# Residue replacements in a nanobody against an AsnC/Lrp ligand-binding domain protein

The surface covered by the nanobody comprised one face of a helix, a neighbouring proline-containing loop and the end of a strand, offering both nonpolar patches and exposed backbone. It belonged to the target, a transcription regulator AsnC/Lrp ligand binding domain-containing protein. All structures were computed, and each verdict on binding was a prediction from the modelled interface, not a measurement.

Target sequence: MRAPSQRRARAVRAFVLIEAKPGKALEAAARIAKIPGVLGAWACTGPYDVIAHVEAVDMKSVGRMVANTLQKVPGIDRTITCVAI

Starting nanobody: QVQLVESGGGSVQAGGSLRLSCAASGSIDDIAVYGWFRQAPGKEREGVAALVLYIGRRYYANSVKGRFTVSLDNAKNTVYLQMNSLKPEDTALYYCAASTSAGFSFEEFKKYAYWGQGTQVTVSA

Structure prediction before any mutation:
């Protein structure tokens, strides 16, 4: 009985690429991981300091979560949101 | 600014039901979370239920799971708390709260959320 699940809109998922202030990546990742809708958040050694995996009910909701919740975490400079297709 | 007006409180015998309403008005387009809180005399305000809009999830305090249900009527911008199987321990002043951010700790939420004036629920044995 799996056919009905293919008719439903699924949650929108995104990866948020985050630049953090020097020394703030671990603290920011820990706080981001506790935000409802964040599936995971990791401090990284690459060109971005934190990567967050997020979900929301639609694309507008992803944007609102990033702007109103995620970007207000102390120590964050910039974010880029990559919506999964 | 956001205004929240609670209603539906009252007195009921244990085992009874009540439905609280919270009408939201003002700049509500950016609200991310609605919550219900309660405060009994001499106690700290505690979370009862929350609805996080951008993920469509509902959260409940353990003491009310299975008995209380939070919901939203988008057309009326009204949040409800359906309270069933009420117990004397549920007696409290119930508050509706709303925030544009869901990432706050409880203390930050209390500071930055919009709050209603509260509605009294009294459950007699």
């Amino acid at each position: 009985m799996r056919a009905p699940s293919q008719r439903r809109a699924r949650a929108v998922r995104a990866f948020v690429l985050i630049e953090a202030k020097p020394g703030k990546a671990l603290e920011a990742a820990a706080r981001i991981a506790k935000i409802p809708g964040v599936l995971g958040a990791w401090a990284c050694t690459g060109p971005y300091d934190v990567i967050a995996h997020v979900e929301a009910v639609d694309m507008k909701s992803v944007g609102r979560m990033v702007a109103n919740t995620l970007q207000k975490v102390p120590g964050i400079d910039r974010t880029i949101t990559c919506v999964a297709i | 600014q956001v205004q929240l007006v609670e209603s539906g409180g009252g007195s009921v015998q244990a085992g009874g039901s009540l439905r609280l309403s919270c009408a939201a008005s003002g700049s509500i387009d950016d609200i991310a979370v609605y919550g219900w809180f309660r405060q009994a005399p001499g106690k700290e305000r505690e979370g009862v239920a929350a609805l996080v809009l951008y993920i469509g999830r509902r959260y409940y305090a353990n003491s009310v799971k299975g008995r209380f249900t939070v919901s939203l009527d988008n057309a009326k911008n009204t949040v409800y708390l359906q309270m069933n199987s009420l117990k004397p321990e549920d007696t409290a002043l119930y508050y509706c709260a709303a925030s544009t951010s869901a990432g706050f700790s409880f203390e930050e939420f209390k500071k930055y959320a919009y709050w209603g004036q509260g509605t009294q629920v009294t459950v007699s044995a």

Residues were numbered sequentially along each chain, not by an antibody scheme. In the binder's CDR1, the Asp29 backbone hydrogen-bonded to target Arg64, with which Asp30 formed a salt bridge. In CDR2, Val52, Tyr54 and Ile55 gathered around target Pro36. In CDR3, Ser101 and Ala102 hydrogen-bonded to the target helix, and Glu108 paired with target Arg31. Each step modified the current lead, the best design up to that point, and was compared with it.

## 1. Ala32Asn, Ile55Val and Thr100Glu

After Ala32Asn, Ile55Val and Thr100Glu, the interface was predicted to be less stable. Binder Ile55 had rested against target Pro36 and Gly37, whereas Thr100 only grazed the helix and Ala32 had no steady partner. The variant could not be placed reliably, leaving the cause unresolved, and the starting design was retained.

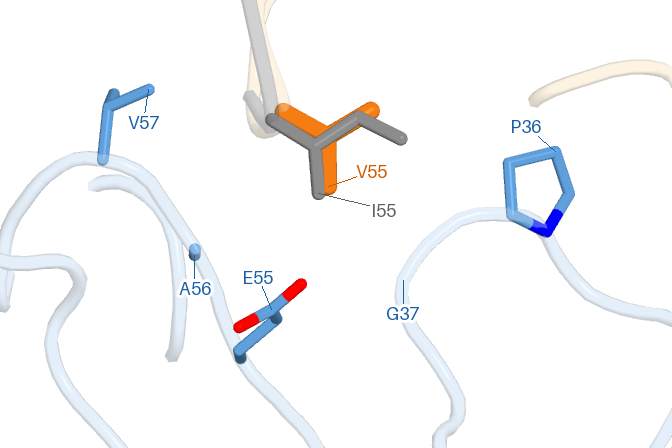
Ile55Val near target Pro36, Gly37 and Val57, with the old side chain gray, the new one orange and target residues blue. The close-ups each come from a single predicted structure, whose polar contacts are dashed; the description keeps to bonds found in a majority of the models.

## 2. Ile55Val, Ser101Thr and Phe106Trp

According to the model, Ile55Val, Ser101Thr and Phe106Trp probably lowered affinity. Binder Ser101 had hydrogen-bonded to target Thr69 and the Asn68 backbone, while binder Phe106 had no lasting contact. Branching at 101 or shortening at 55 might have disturbed the fit, but no dependable complex emerged to show this.

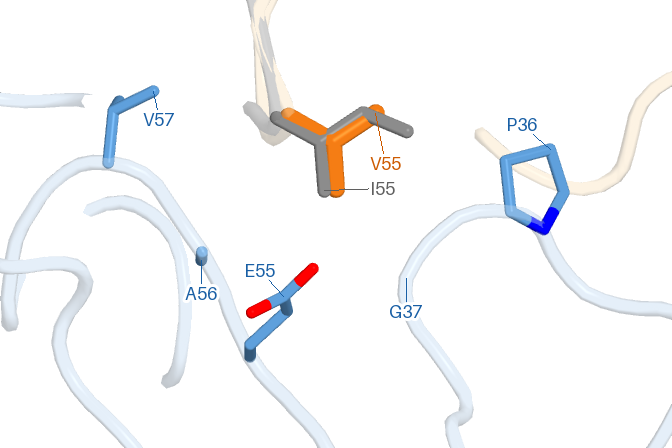
Ile55Val beside target Pro36, Gly37 and Glu55.

## 3. Tyr54Ser, Arg57Lys and Ala102Thr

Once Tyr54Ser, Arg57Lys and Ala102Thr were in the sequence, predicted affinity was lower. Binder Tyr54 had lain against target Pro36, Ser61 and Met65 and hydrogen-bonded to the Pro36 and Val57 backbones. Binder Ala102 had engaged target Pro36 and Thr69, while Arg57 had no steady contact. Losing the aromatic ring was a plausible cause, although it was not isolated and the variant's placement was uncertain.

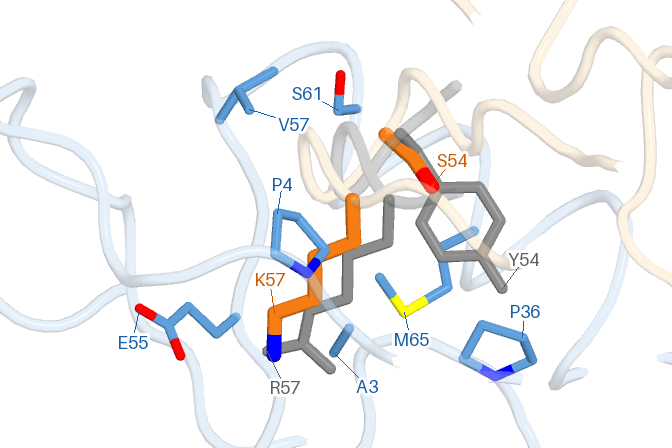
Tyr54Ser and Arg57Lys with target Pro36, Glu55, Ser61 and Met65.

## 4. Ile55Val, Gly56Asp and Gly103Leu

The computed outcome of Ile55Val, Gly56Asp and Gly103Leu was a stabilized complex. Binder Gly103 had only skimmed the target, whereas leucine settled against target Ile35, Lys72 and Val73, probably covering nonpolar surface that glycine could not. Binder Val55 kept target Pro36 but lost Gly37, and position 56 remained peripheral. All three replacements were carried into the current lead.

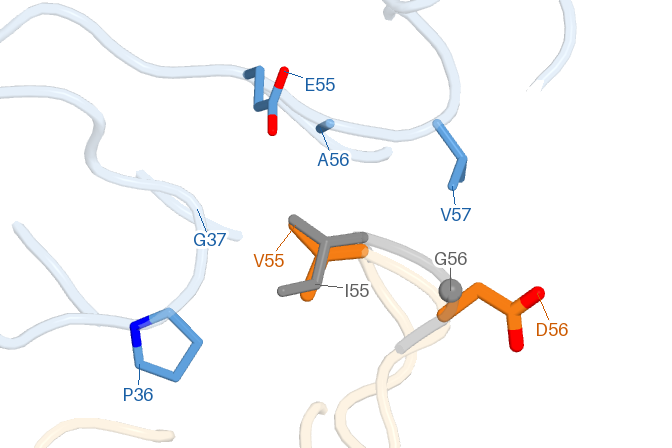
Ile55Val and Gly56Asp near target Pro36, Gly37 and Val57.

## 5. Ala32Asn

The Ala32Asn variant was predicted to be an impaired binder. Where alanine had made no steady contact, asparagine brushed target Arg64, Asn68 and Thr69. Binder Ser101 lost its hydrogen bond to the target Asn68 backbone, and Ala102 no longer rested on target Pro36. The larger side chain may have unsettled CDR3 while offering little in return.

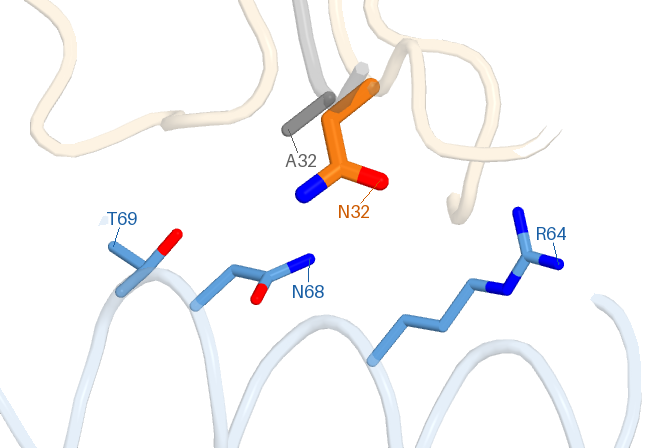
Ala32Asn with target Arg64, Asn68 and Thr69.

## 6. Asp30Glu, Tyr54Ile and Thr100Ile

With the binder carrying Asp30Glu, Tyr54Ile and Thr100Ile, the complex was expected to be less stable. Ile54 preserved the backbone bond to target Val57 and packing against Ser61 and Met65, but both it and binder Ala102 lost target Pro36. Binder Glu30 gained a hydrogen bond to target Asn68, Val55 and Leu103 added packing, and position 100 stayed marginal. These gains apparently did not offset the losses around the proline.

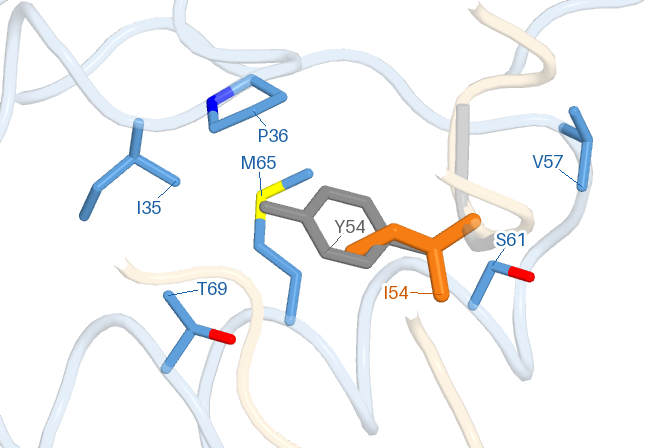
Tyr54Ile among target Pro36, Val57, Ser61 and Met65.

## 7. Val55Tyr

The modelled interface after Val55Tyr was plausibly far less stable. Binder Val55 had sat against target Pro36, and the tyrosine variant found no reliable binding orientation. As the only replacement, it suggested that a bulky ring fitted poorly between the target's loop and strand.

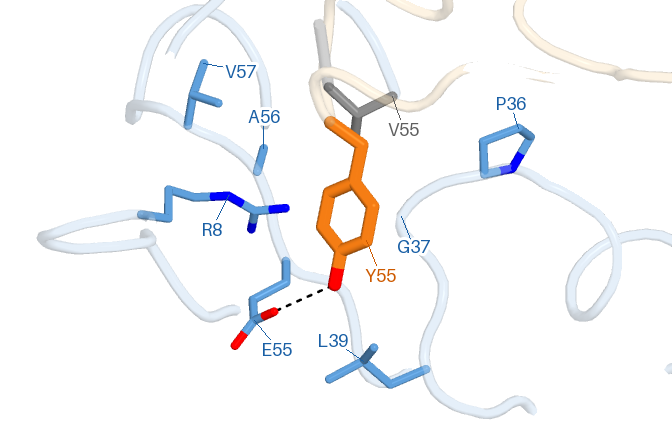
Val55Tyr with target Pro36, Gly37, Leu39 and Glu55.

## 8. Asp29Gln, Thr100Tyr and Ser101Lys

In the model, Asp29Gln, Thr100Tyr and Ser101Lys probably reduced affinity sharply. The binder's Asp29 backbone had bonded to target Arg64, and Ser101 to the target Asn68 backbone. Lysine near target Lys72 could have been repelled, and tyrosine could have crowded the helix, but without a trustworthy structure both ideas remained conjecture.

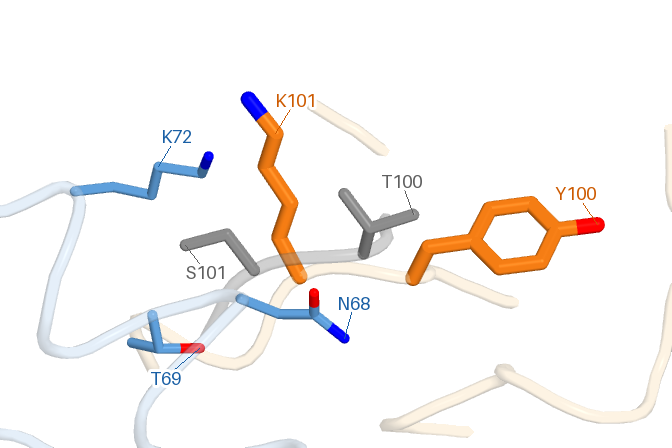
Ser101Lys and Thr100Tyr near target Asn68, Thr69 and Lys72.

## 9. Asp29Asn, Val52Ser and Tyr54Leu

With Asp29Asn, Val52Ser and Tyr54Leu in place, computed affinity was much lower. Binder positions 52, 54 and 102 all ceased to pack against target Pro36, although Leu54 still reached the helix. Asn29 lost the backbone bond to target Arg64, while binder Asp30 and Ile31 gained such bonds. As in step 6, new contacts along the helix seemed a poor exchange for enclosing the proline.

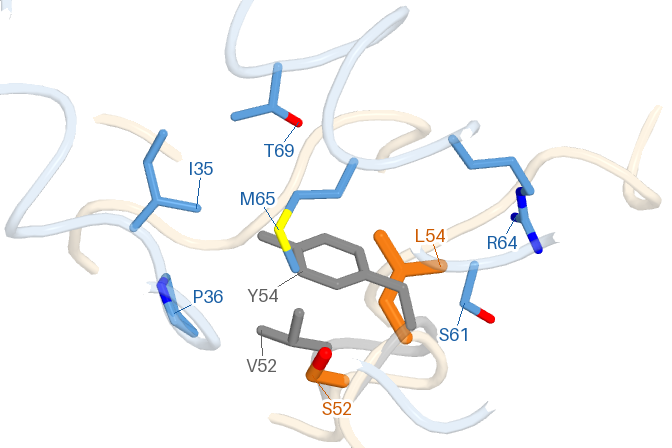
Tyr54Leu and Val52Ser with target Pro36, Ser61, Arg64 and Met65.

## 10. Thr100Glu, Ser101His and Glu108Asp

Together, Thr100Glu, Ser101His and Glu108Asp were predicted to stabilize the complex. Binder position 101 exchanged a hydrogen bond to the target Asn68 backbone for packing against Thr69 and Lys72, which the broad imidazole ring probably suited. Binder Glu100 only grazed target Asn68, and position 108 had no steady contact in either design. This variant became the current lead.

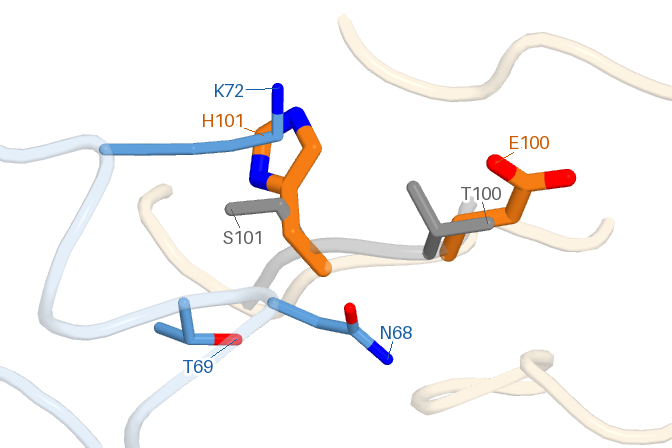
Ser101His and Thr100Glu beside target Asn68, Thr69 and Lys72.

## 11. Ile28Val, His101Ser and Leu103Glu

For the variant with Ile28Val, His101Ser and Leu103Glu, the computed verdict was a severely impaired binder. Ser101 lacked histidine's packing on the helix. Glu103 formed a salt bridge with target Arg31 and met Ile35 and Thr69, but gave up Lys72 and Val73. Binder position 28 stayed out of contact. The new ion pair probably could not repay the lost packing and the cost of placing charge on nonpolar surface.

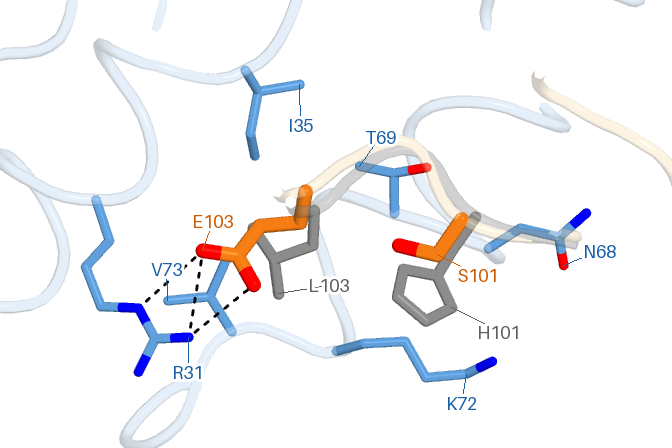
Leu103Glu and His101Ser with target Arg31, Ile35, Thr69 and Lys72.

## 12. Leu53Thr

On acquiring Leu53Thr, the binder was expected to form a complex about as stable as before. Both residues made only glancing contact with target Val57, consistent with a minor role in binding. The current lead kept leucine.

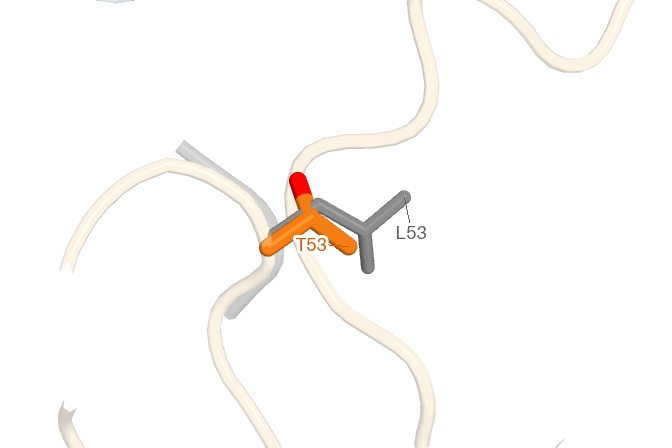
Leu53Thr, with no target residue close enough to be drawn.

## 13. Val55Arg, Asp56Leu and Leu103Asp

Following Val55Arg, Asp56Leu and Leu103Asp, the interface was predicted to be far less stable. In the current lead, Val55 lay against target Glu55, Asp56 was peripheral, and Leu103 covered target Arg31, Ile35, Lys72 and Val73. No credible arrangement was obtained for the variant. Putting charges at both nonpolar packing positions was a likely burden, though their effects could not be separated.

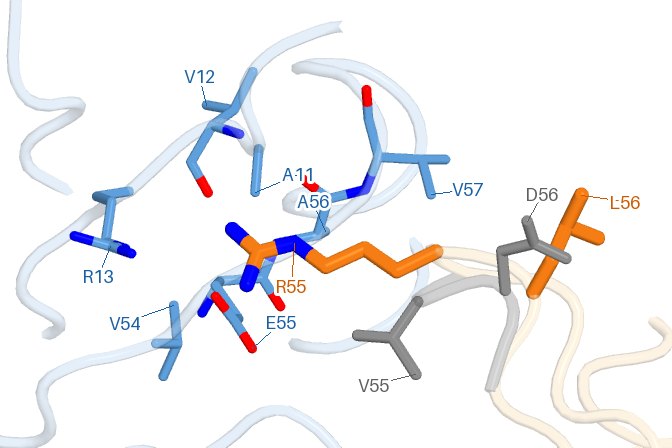
Val55Arg and Asp56Leu, laid onto the earlier design's pose, near target Arg13, Glu55 and Val57.

## 14. Asp56Gly, Tyr59Asp and Phe104Thr

The model indicated that Asp56Gly, Tyr59Asp and Phe104Thr probably weakened affinity greatly. The original binder residues had only brushed target Val57, Pro36 and Arg31, respectively, and the variant could not be positioned with confidence. These faint contacts did not explain so large a loss.

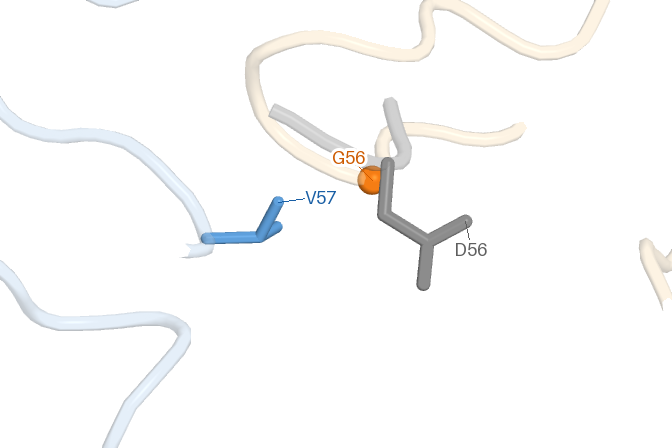
Asp56Gly beside target Val57.

## 15. Leu53Thr, His101Thr and Leu103Gly

Once Leu53Thr, His101Thr and Leu103Gly were introduced, expected affinity fell. Binder Thr101 and Gly103 merely skimmed the target where their predecessors had packed. Binder Tyr54 also lost target Ser61, and binder Arg57 lost its salt bridge to target Glu55. Since Leu53Thr alone had been about neutral, the CDR3 replacements were the likelier cause.

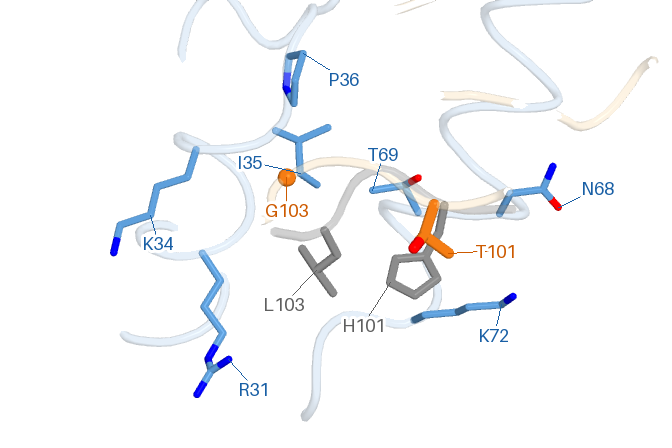
Leu103Gly and His101Thr with target Arg31, Ile35, Thr69 and Lys72.

## 16. Phe104Gly

The predicted effect of Phe104Gly was to stabilize the complex. Phenylalanine had scarcely reached target Arg31, glycine made no steady contact, and binder Leu103 lost target Val73, so the contacts did not account for the gain. Glycine may have let CDR3 adopt a less strained shape. The replacement was carried into the current lead.

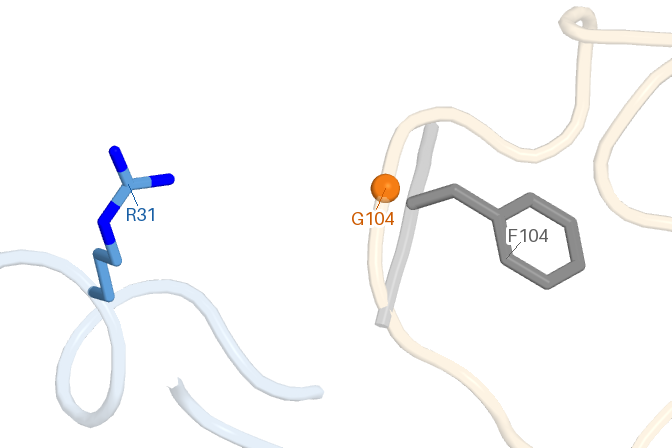
Phe104Gly near target Arg31.

## 17. His101Ser

The His101Ser variant was modelled as a poorer binder. Histidine's packing against target Thr69 and Lys72 gave way to light contact with Asn68 and Thr69, although binder Leu103 regained target Val73. This reversal isolated position 101 and supported the inference that histidine had contributed to the gain in step 10.

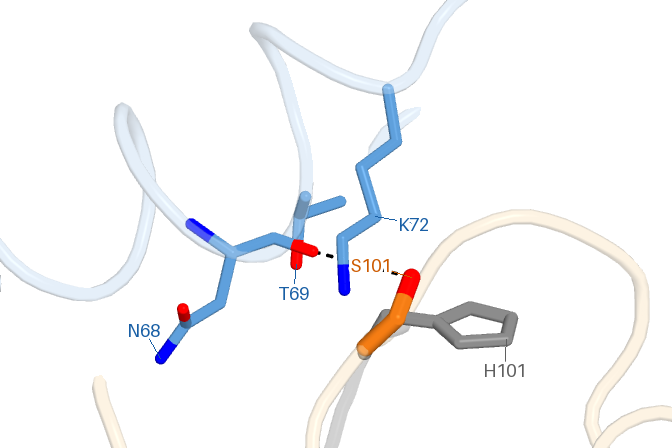
His101Ser with target Asn68, Thr69 and Lys72.

## 18. Ala32Asn, His101Ser and Glu107Ala

With Ala32Asn, His101Ser and Glu107Ala in the binder, the complex was expected to be less stable. Asn32 hydrogen-bonded to target Thr69 and the Arg64 backbone, and binder Glu100 paired with target Lys72. However, the histidine packing vanished, and binder Asp30 traded its salt bridge with target Arg64 for a backbone bond to Asn68. Position 107 remained uninvolved. The added polar contacts apparently did not make up for these losses.

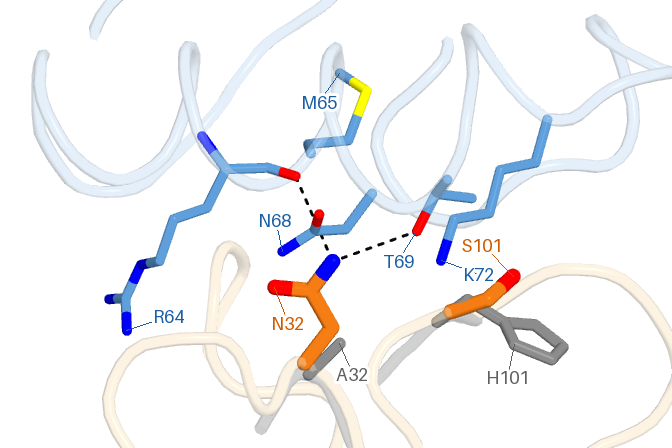
His101Ser and Ala32Asn near target Arg64, Asn68, Thr69 and Lys72.

## The final design and the target's preferences

The best design arose in step 16 and carried Ile55Val, Gly56Asp, Thr100Glu, Ser101His, Gly103Leu, Phe104Gly and Glu108Asp. It was predicted to bind far better than the starting nanobody, through a confidently modelled interface.

Final nanobody: QVQLVESGGGSVQAGGSLRLSCAASGSIDDIAVYGWFRQAPGKEREGVAALVLYVDRRYYANSVKGRFTVSLDNAKNTVYLQMNSLKPEDTALYYCAASEHALGSFEDFKKYAYWGQGTQVTVSA

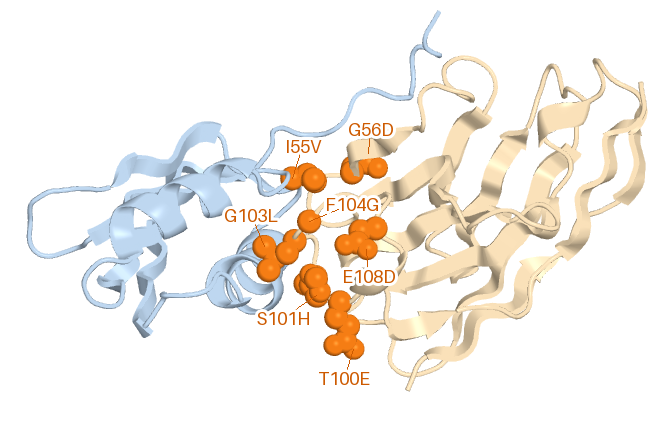
The final complex, with the target pale blue, the binder pale orange and side chains that differ from the start as orange spheres.

The predictions favored a binder that enclosed target Pro36 with compact nonpolar residues (Val52, Val55 and Ala102) and with Tyr54, which also reached the helix and hydrogen-bonded to the target backbone. In CDR3 they favored histidine at 101 against target Thr69 and Lys72, leucine at 103 against target Ile35, Thr69 and Lys72, and glycine over phenylalanine at 104. Salt bridges from binder Asp30 to target Arg64 and from binder Arg57 to target Glu55 flanked this core, although binder Arg58 remained near the like charge of target Arg8. The retained replacements at 55, 56, 100, 103 and 108 were never tested alone.

The predictions disfavored tyrosine at binder position 55, asparagine at 32 and a return to serine at 101, along with combinations that removed the Tyr54 ring or put an acidic residue at 103. Overall, they favored preserving close packing on the target's loop and helix over adding polar contacts at its expense.